# Mutational analysis of a minibinder against a DUF5069 protein

The target was a DUF5069 domain-containing protein from a Vulcanimicrobiota bacterium, possibly a single domain of it. Its site spanned several helices and loops, mixing charged side chains with hydrophobic patches.

Target sequence: MNWPAVMDALDLTKRPPRSPRELLPGLQLFMAARTVDKLRATLPGGNIGDYQITGFSSSLLNALGVAEGVLRKVIAEAASEEEVARWIREHTDPERYHEINAKLEGRTVGERLNDPEFLRRYPSARNLPPETSRLDHLVVDDAESFREGSI

Starting 65-residue binder: QRRLTPEQQERRERLIPIYPFTQRRRAERAARAAAGERRPSGRDDDEDDDFGLTKEELLAKIASL

Backbone model:
């Protein structure tokens, strides 16, 4: 059974999703492009690897009031990322994007250094300045996970 | 000032569902925790505030339209 391939599925065992700060075309919303990449990895033929639609992706979707399954279907049927970005803009409140971005960006590594479960999942966090945004920490974690023989 | 333009009415319609969506998700998380279900584990699984709206926040945003 073949789905029309409108947007390509992704294999996140081969490369990480886009940075949390990278934006979809015309959409001023952190984590949106990264969330789209992870959702594309869940489409037929994709591979999400060790990534999950949890964490900041879940926070973003909840803040927008968008169900994961709904956005996945939109992505699967879209001809382009421009269509996905337009759908998001049309079904959410862009007046809230600045507030959402500020909440995401304001989360720091230092806020979680007293949480043993966080340090178990992200051992390199101890090596970052505590004021480092957790958005930027994800890029460091991506880089570490794609080194040969990642520790 | 209390009359909404069509654009403001569309914004209101986009805002209203966020609160019950947030409530449902919080209830689902609480039920899983009470049942002892293990949280997801993997990359990008760092749990945080769900950034949802309280009722008061929703009402304030609607009042400011």

The starting design met the target mainly through its first helix and a long acidic loop, which led into a second helix. All structures and effects on binding reported here were computed, with no experiment behind them. Each mutant was compared with the parent sequence, the best design up to that point.

## R39P

R39P was a poorer predicted binder and was discarded. Arg39, in the binder's loop, had no persistent target contact, yet the mutant could not be placed reliably. Proline may have restricted this version of the loop unfavorably.

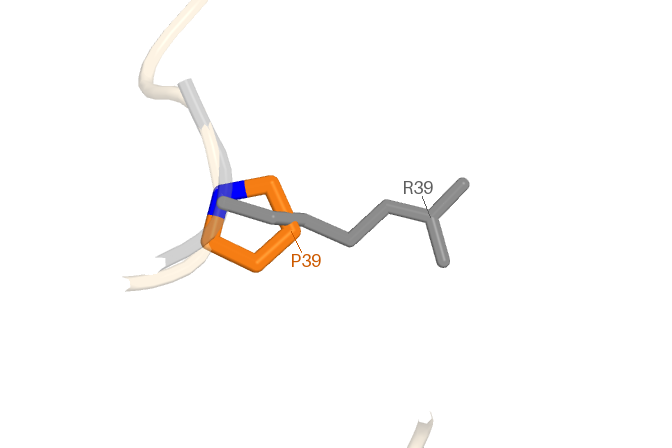
R39P, with no target residue near enough to draw; close-ups show old side chains in gray, new ones in orange and target residues in blue. Throughout, dashed lines are the polar contacts of just the one model drawn; only those that persist from model to model count as bonds in the text.

## D46M and D49E

Together, D46M and D49E gave a better predicted binder, which became the parent sequence. In the loop, Met46 gave up aspartate's salt bridges to target Arg112 and Arg134 but lay against target Glu117, Phe118 and Tyr122, an aromatic patch plausibly suited to a flexible hydrophobic chain. Binder Glu49 kept a backbone hydrogen bond to target Ser59 and lost the salt bridge to target Arg107. Neither mutation was tested alone.

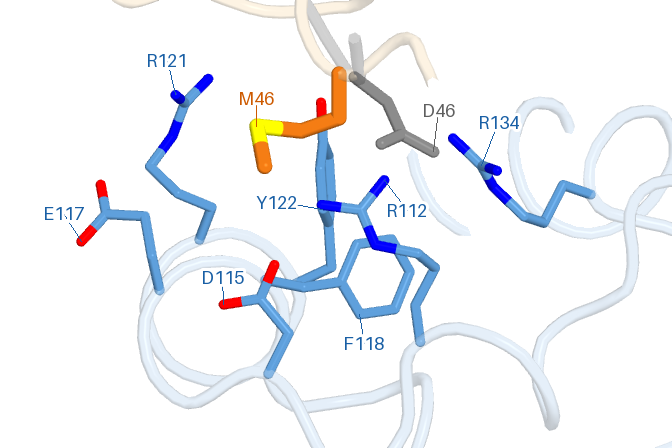
D46M beside target Arg112, Glu117, Phe118, Tyr122 and Arg134.

## L15A and F21W

The L15A/F21W mutant was a far poorer predicted binder and was rejected. In the first helix, Leu15 had touched target Asp93 and Arg96, while Phe21 rested on target Asn62, Gly65, Val66 and Ala67. No reliable complex emerged; lost leucine packing, an oversized tryptophan or both could have been responsible.

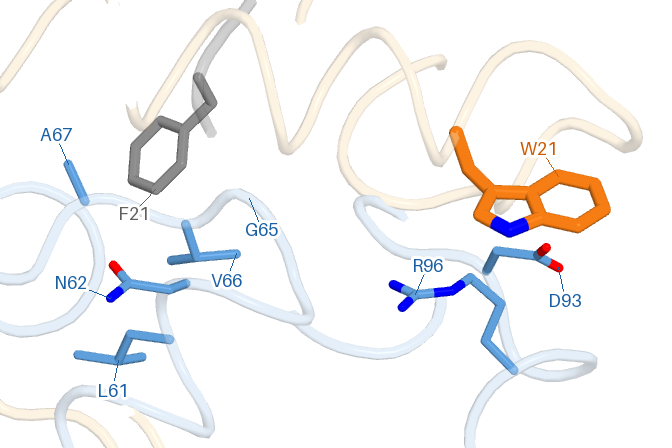
F21W laid onto the parent's pose, near target Asn62, Gly65, Val66 and Ala67.

## P20A

P20A produced a better predicted binder and was carried forward. Neither residue contacted the target steadily, but alanine restores the backbone hydrogen bond that proline denies a helix, which may have steadied the first helix. Binder Ile18 gained packing on target Leu64 and Thr92, while binder Arg14 and Leu15 lost some contacts.

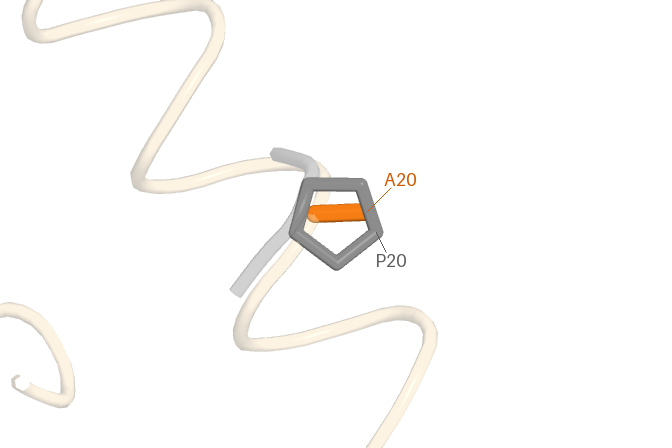
P20A, with no target residue near enough to draw.

## L15S

L15S alone made a far poorer predicted binder and was dropped. Binder Leu15 had packed against target Asp93, and the mutant had no dependable pose. Together with the alanine-containing mutant, this suggested a need for hydrophobic bulk here, perhaps partly to support the binder's own fold.

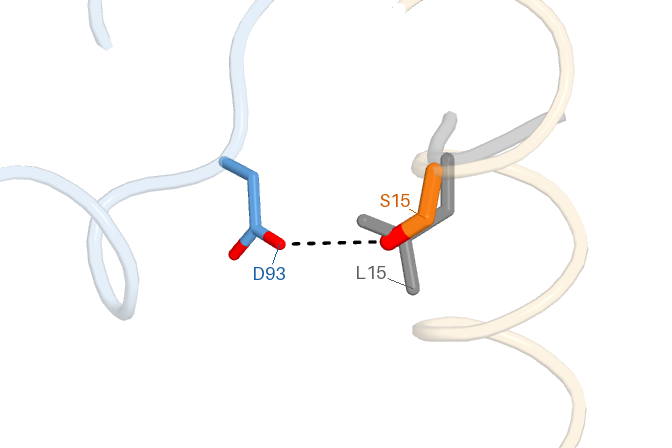
L15S beside target Asp93.

## P40I and M46T

Combining P40I with M46T gave a poorer predicted binder, so the parent sequence stood. Binder Pro40 had packed on target Thr54, and Met46 on target Phe118, Arg121 and Tyr122. Both replacements only grazed the target. Threonine was probably too short for the aromatic patch, although either mutation could have caused the decline.

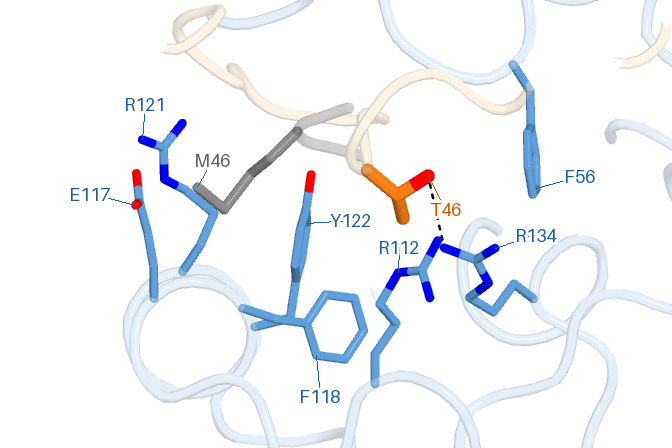
M46T near target Phe118, Arg121 and Tyr122.

## F51Y

F51Y was a poorer predicted binder and was not kept. Like phenylalanine, the loop's Tyr51 packed against target Ser59, Lys103, Leu104 and Arg107, so its contacts did not explain the result. The added hydroxyl may have been costly to bury.

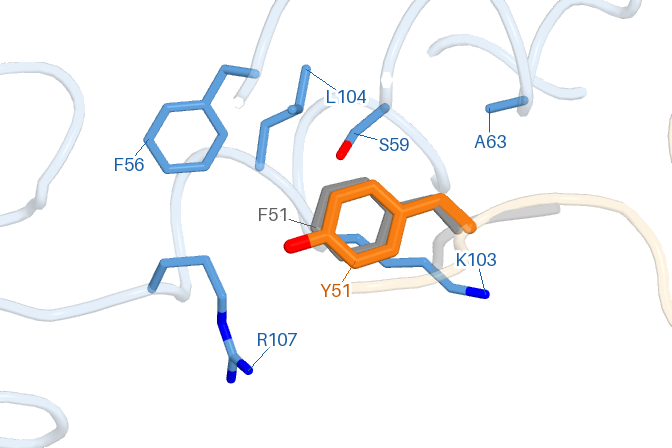
F51Y among target Ser59, Lys103, Leu104 and Arg107.

## I18L and G42H

I18L with G42H yielded a far poorer predicted binder, which was set aside. Ile18 in the first helix had packed on target Leu64, Gly65 and Thr92, and the backbone of loop Gly42 had hydrogen-bonded to target Arg121. The mutant could not be positioned with confidence, perhaps because of altered side-chain branching or lost glycine flexibility.

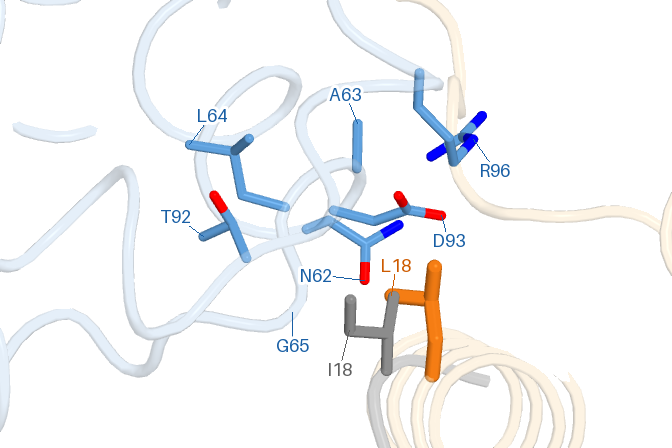
I18L near target Leu64, Gly65 and Thr92.

## D45Q and K61N

The D45Q/K61N mutant was also a far poorer predicted binder and was discarded. Loop Asp45 had only brushed the target, whereas Lys61 in the second helix had packed on target Arg96 and paired with target Glu99. Losing that salt bridge was a possible cause, but no trustworthy pose was obtained and the mutations were not separated.

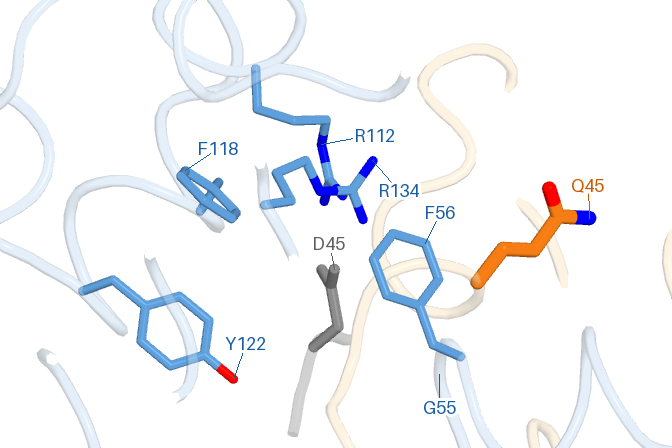
D45Q laid onto the parent's pose, near target Gly55, Phe56 and Tyr122.

## R43W and D48N

R43W plus D48N gave a far poorer predicted binder, leaving the parent sequence unchanged. Loop Arg43 had formed a salt bridge with target Asp141, hydrogen-bonded to target Ser145 and packed on target Asp50 and Tyr51. Binder Asp48 had hydrogen-bonded to target Gly55 and Ser58. Both mutations removed a charge, and the resulting pose was uncertain.

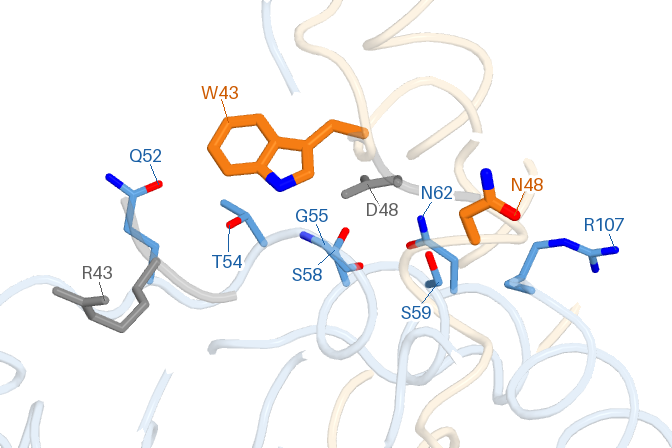
R43W and D48N laid onto the parent's pose, with target Gln52, Thr54, Gly55 and Ser58.

## R11D and K61Y

The R11D/K61Y mutant, a far poorer predicted binder, was rejected. Arg11 in the first helix had formed salt bridges with target Asp93 and Glu95, which would be expected to repel an aspartate. Tyrosine could not replace the charge pairing of binder Lys61 with target Glu99 either. No credible complex was found.

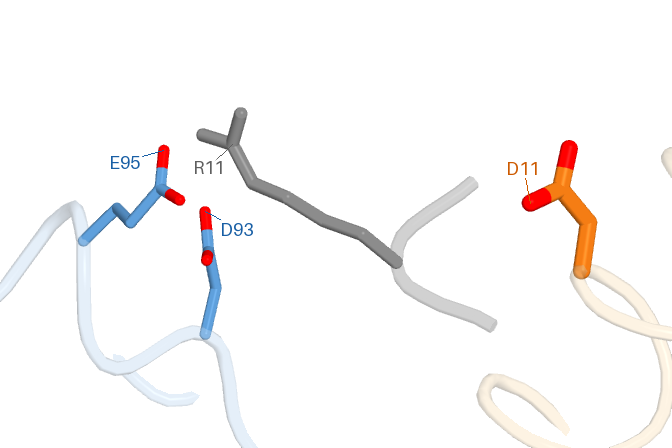
R11D laid onto the parent's pose, beside target Asp93 and Glu95.

## R43S and E49N

R43S and E49N together made a far poorer predicted binder and were not retained. They removed the loop's salt bridges to target Asp141 and Arg134, respectively, and left no reliable pose. Both mutants lacking binder Arg43 had fared badly, suggesting that it mattered, though each carried a second mutation.

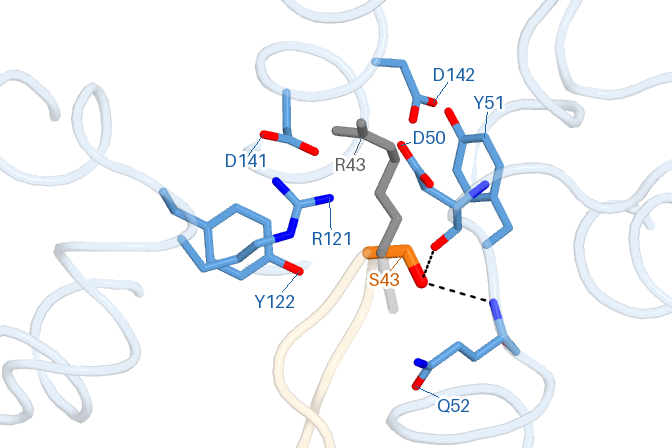
R43S near target Asp50, Tyr51 and Asp141.

## P17H

P17H was a better predicted binder and became the parent sequence. Pro17 in the first helix had made no lasting contact, whereas histidine packed on target Gly65 and hydrogen-bonded to its backbone. This new contact, the removal of another helical proline or both may have helped.

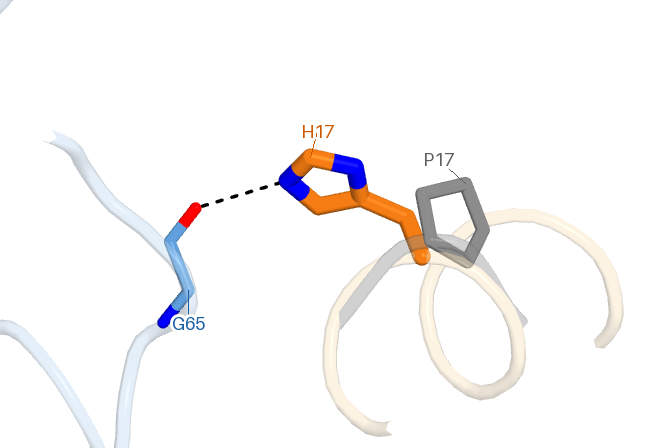
P17H beside target Gly65.

## R14W and D50S

A far poorer predicted binder resulted from R14W with D50S, and it was dropped. Arg14 in the first helix had hydrogen-bonded to the backbone of target Thr92, and the binder's loop Asp50 had packed on target Asn62. Tryptophan may have lacked arginine's reach and flexibility, but the uncertain pose left the cause unresolved.

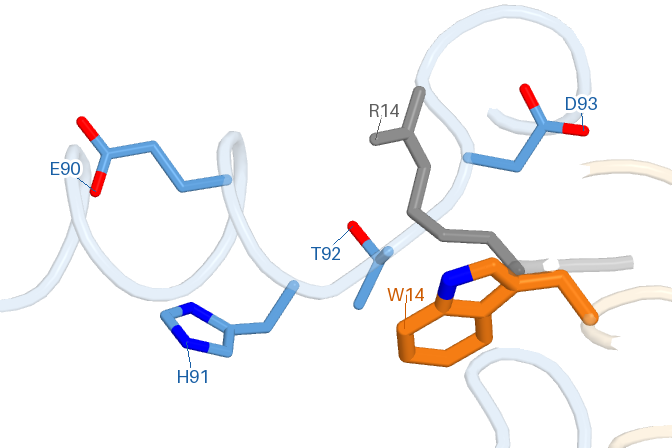
R14W near target Glu90, His91, Thr92 and Asp93.

## R39P and D45G

R39P paired with D45G gave a better predicted binder, and both were carried forward. Binder Pro39 made no steady contact. Gly45 surrendered aspartate's interactions with target Arg121 and Tyr122 but formed backbone hydrogen bonds to target Thr54 and Gly55. Glycine's flexibility may have let the loop accommodate the proline, although other mutations had also accumulated since R39P was tested alone.

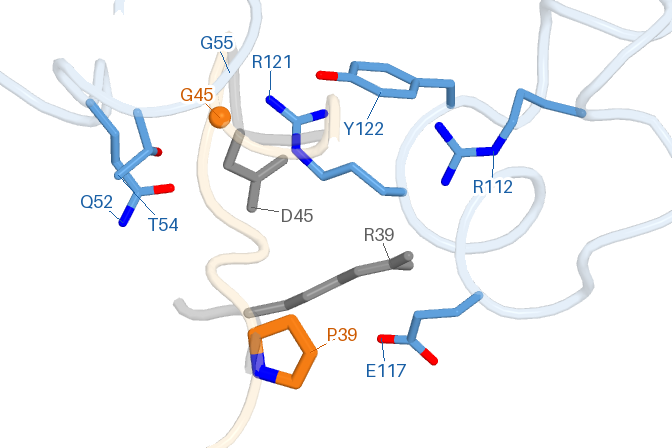
D45G and R39P with target Thr54, Gly55, Glu117, Arg121 and Tyr122.

## H17K and F51D

The H17K/F51D mutant was a poorer predicted binder and was not adopted. Binder Lys17 lost histidine's hold on target Gly65. Binder Asp51 formed a salt bridge with target Arg107 but gave up packing on target Ser59, Lys103 and Leu104. The new charge pair apparently could not offset the combined losses.

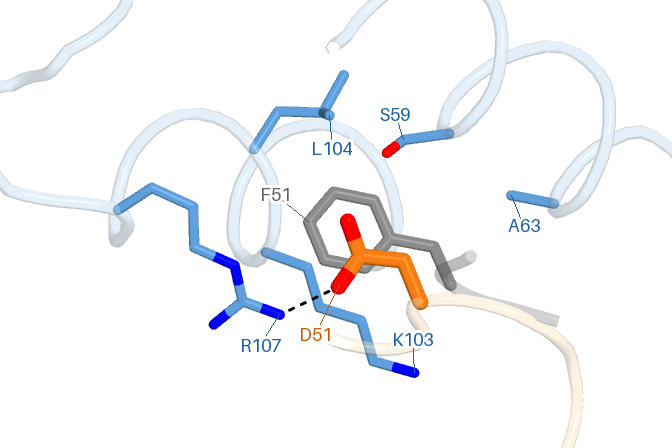
F51D among target Ser59, Lys103, Leu104 and Arg107.

## R25K

R25K was about as good a predicted binder as the parent sequence, which was retained. In the first helix, lysine packed on target Asn62 just as arginine had, suggesting that either long basic side chain sufficed.

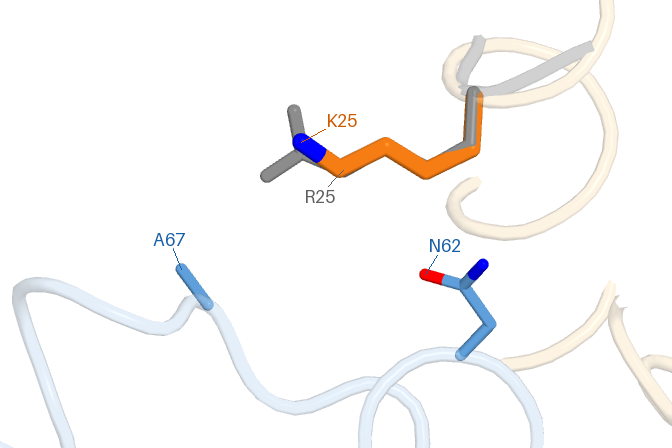
R25K near target Asn62 and Ala67.

## T22S and R25K

T22S with R25K made a better predicted binder, and both were kept. Because R25K alone had been neutral, the gain pointed to T22S, at least alongside binder Lys25. Ser22 in the first helix only skimmed target Asn62, as threonine had, so local contacts offered no explanation. Elsewhere, binder Glu49 gained packing on target Phe56, while other contacts were lost.

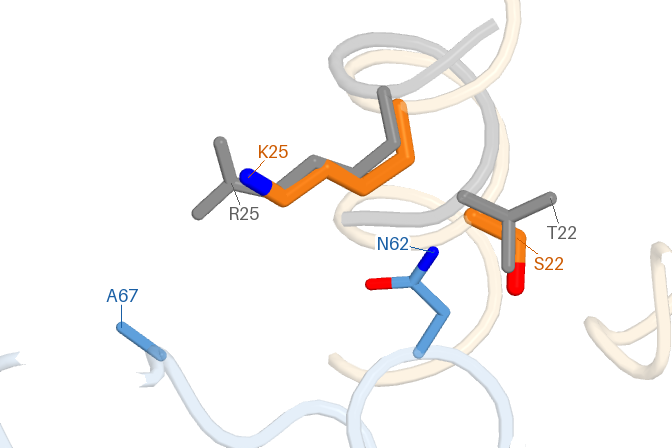
R25K and T22S near target Asn62 and Ala67.

## Final design

The best design carried P17H, P20A, T22S, R25K, R39P, D45G, D46M and D49E. It was a far better predicted binder than the starting design, with a confidently modelled interface.

Final sequence: QRRLTPEQQERRERLIHIYAFSQRKRAERAARAAAGERPPSGRDGMEDEDFGLTKEELLAKIASL

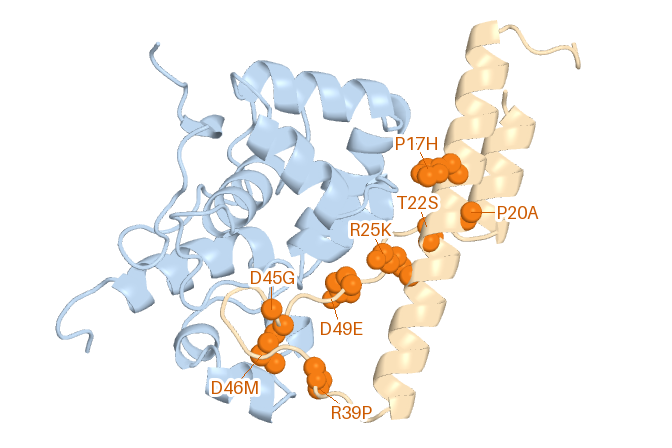
The final complex, with the target in pale blue, the binder in pale orange and side chains that differ from the start as orange spheres.

## What the predictions favor

Along the binder's first helix, the predictions favored Arg11 against target Asp93 and Glu95, Arg14 at target Thr92, His17 at target Gly65, and Phe21 over target Asn62 and Gly65 to Ala67. Binder position 15 preferred leucine to serine, and position 25 accepted arginine or lysine.

In the loop, they favored hydrophobic side chains at two sites: binder Met46 on target Phe118 and Tyr122, and binder Phe51 against target Lys103, Leu104 and Arg107. Complementary charges completed the interface, with binder Arg43, Asp44 and Glu49 meeting target Asp141, Arg34/Lys38 and Arg134, respectively. In the second helix, binder Glu57 and Lys61 paired with target Lys103 and Glu99. Asp44 and Glu57 were never mutated, and evidence for most other positions came from double mutants.

The predictions argued against prolines at binder positions 17 and 20, small residues at 15, polar groups at 51 and, less certainly, removing the positive charges at 11, 43 and 61. Pro39 was favored only in a later loop that also contained Gly45.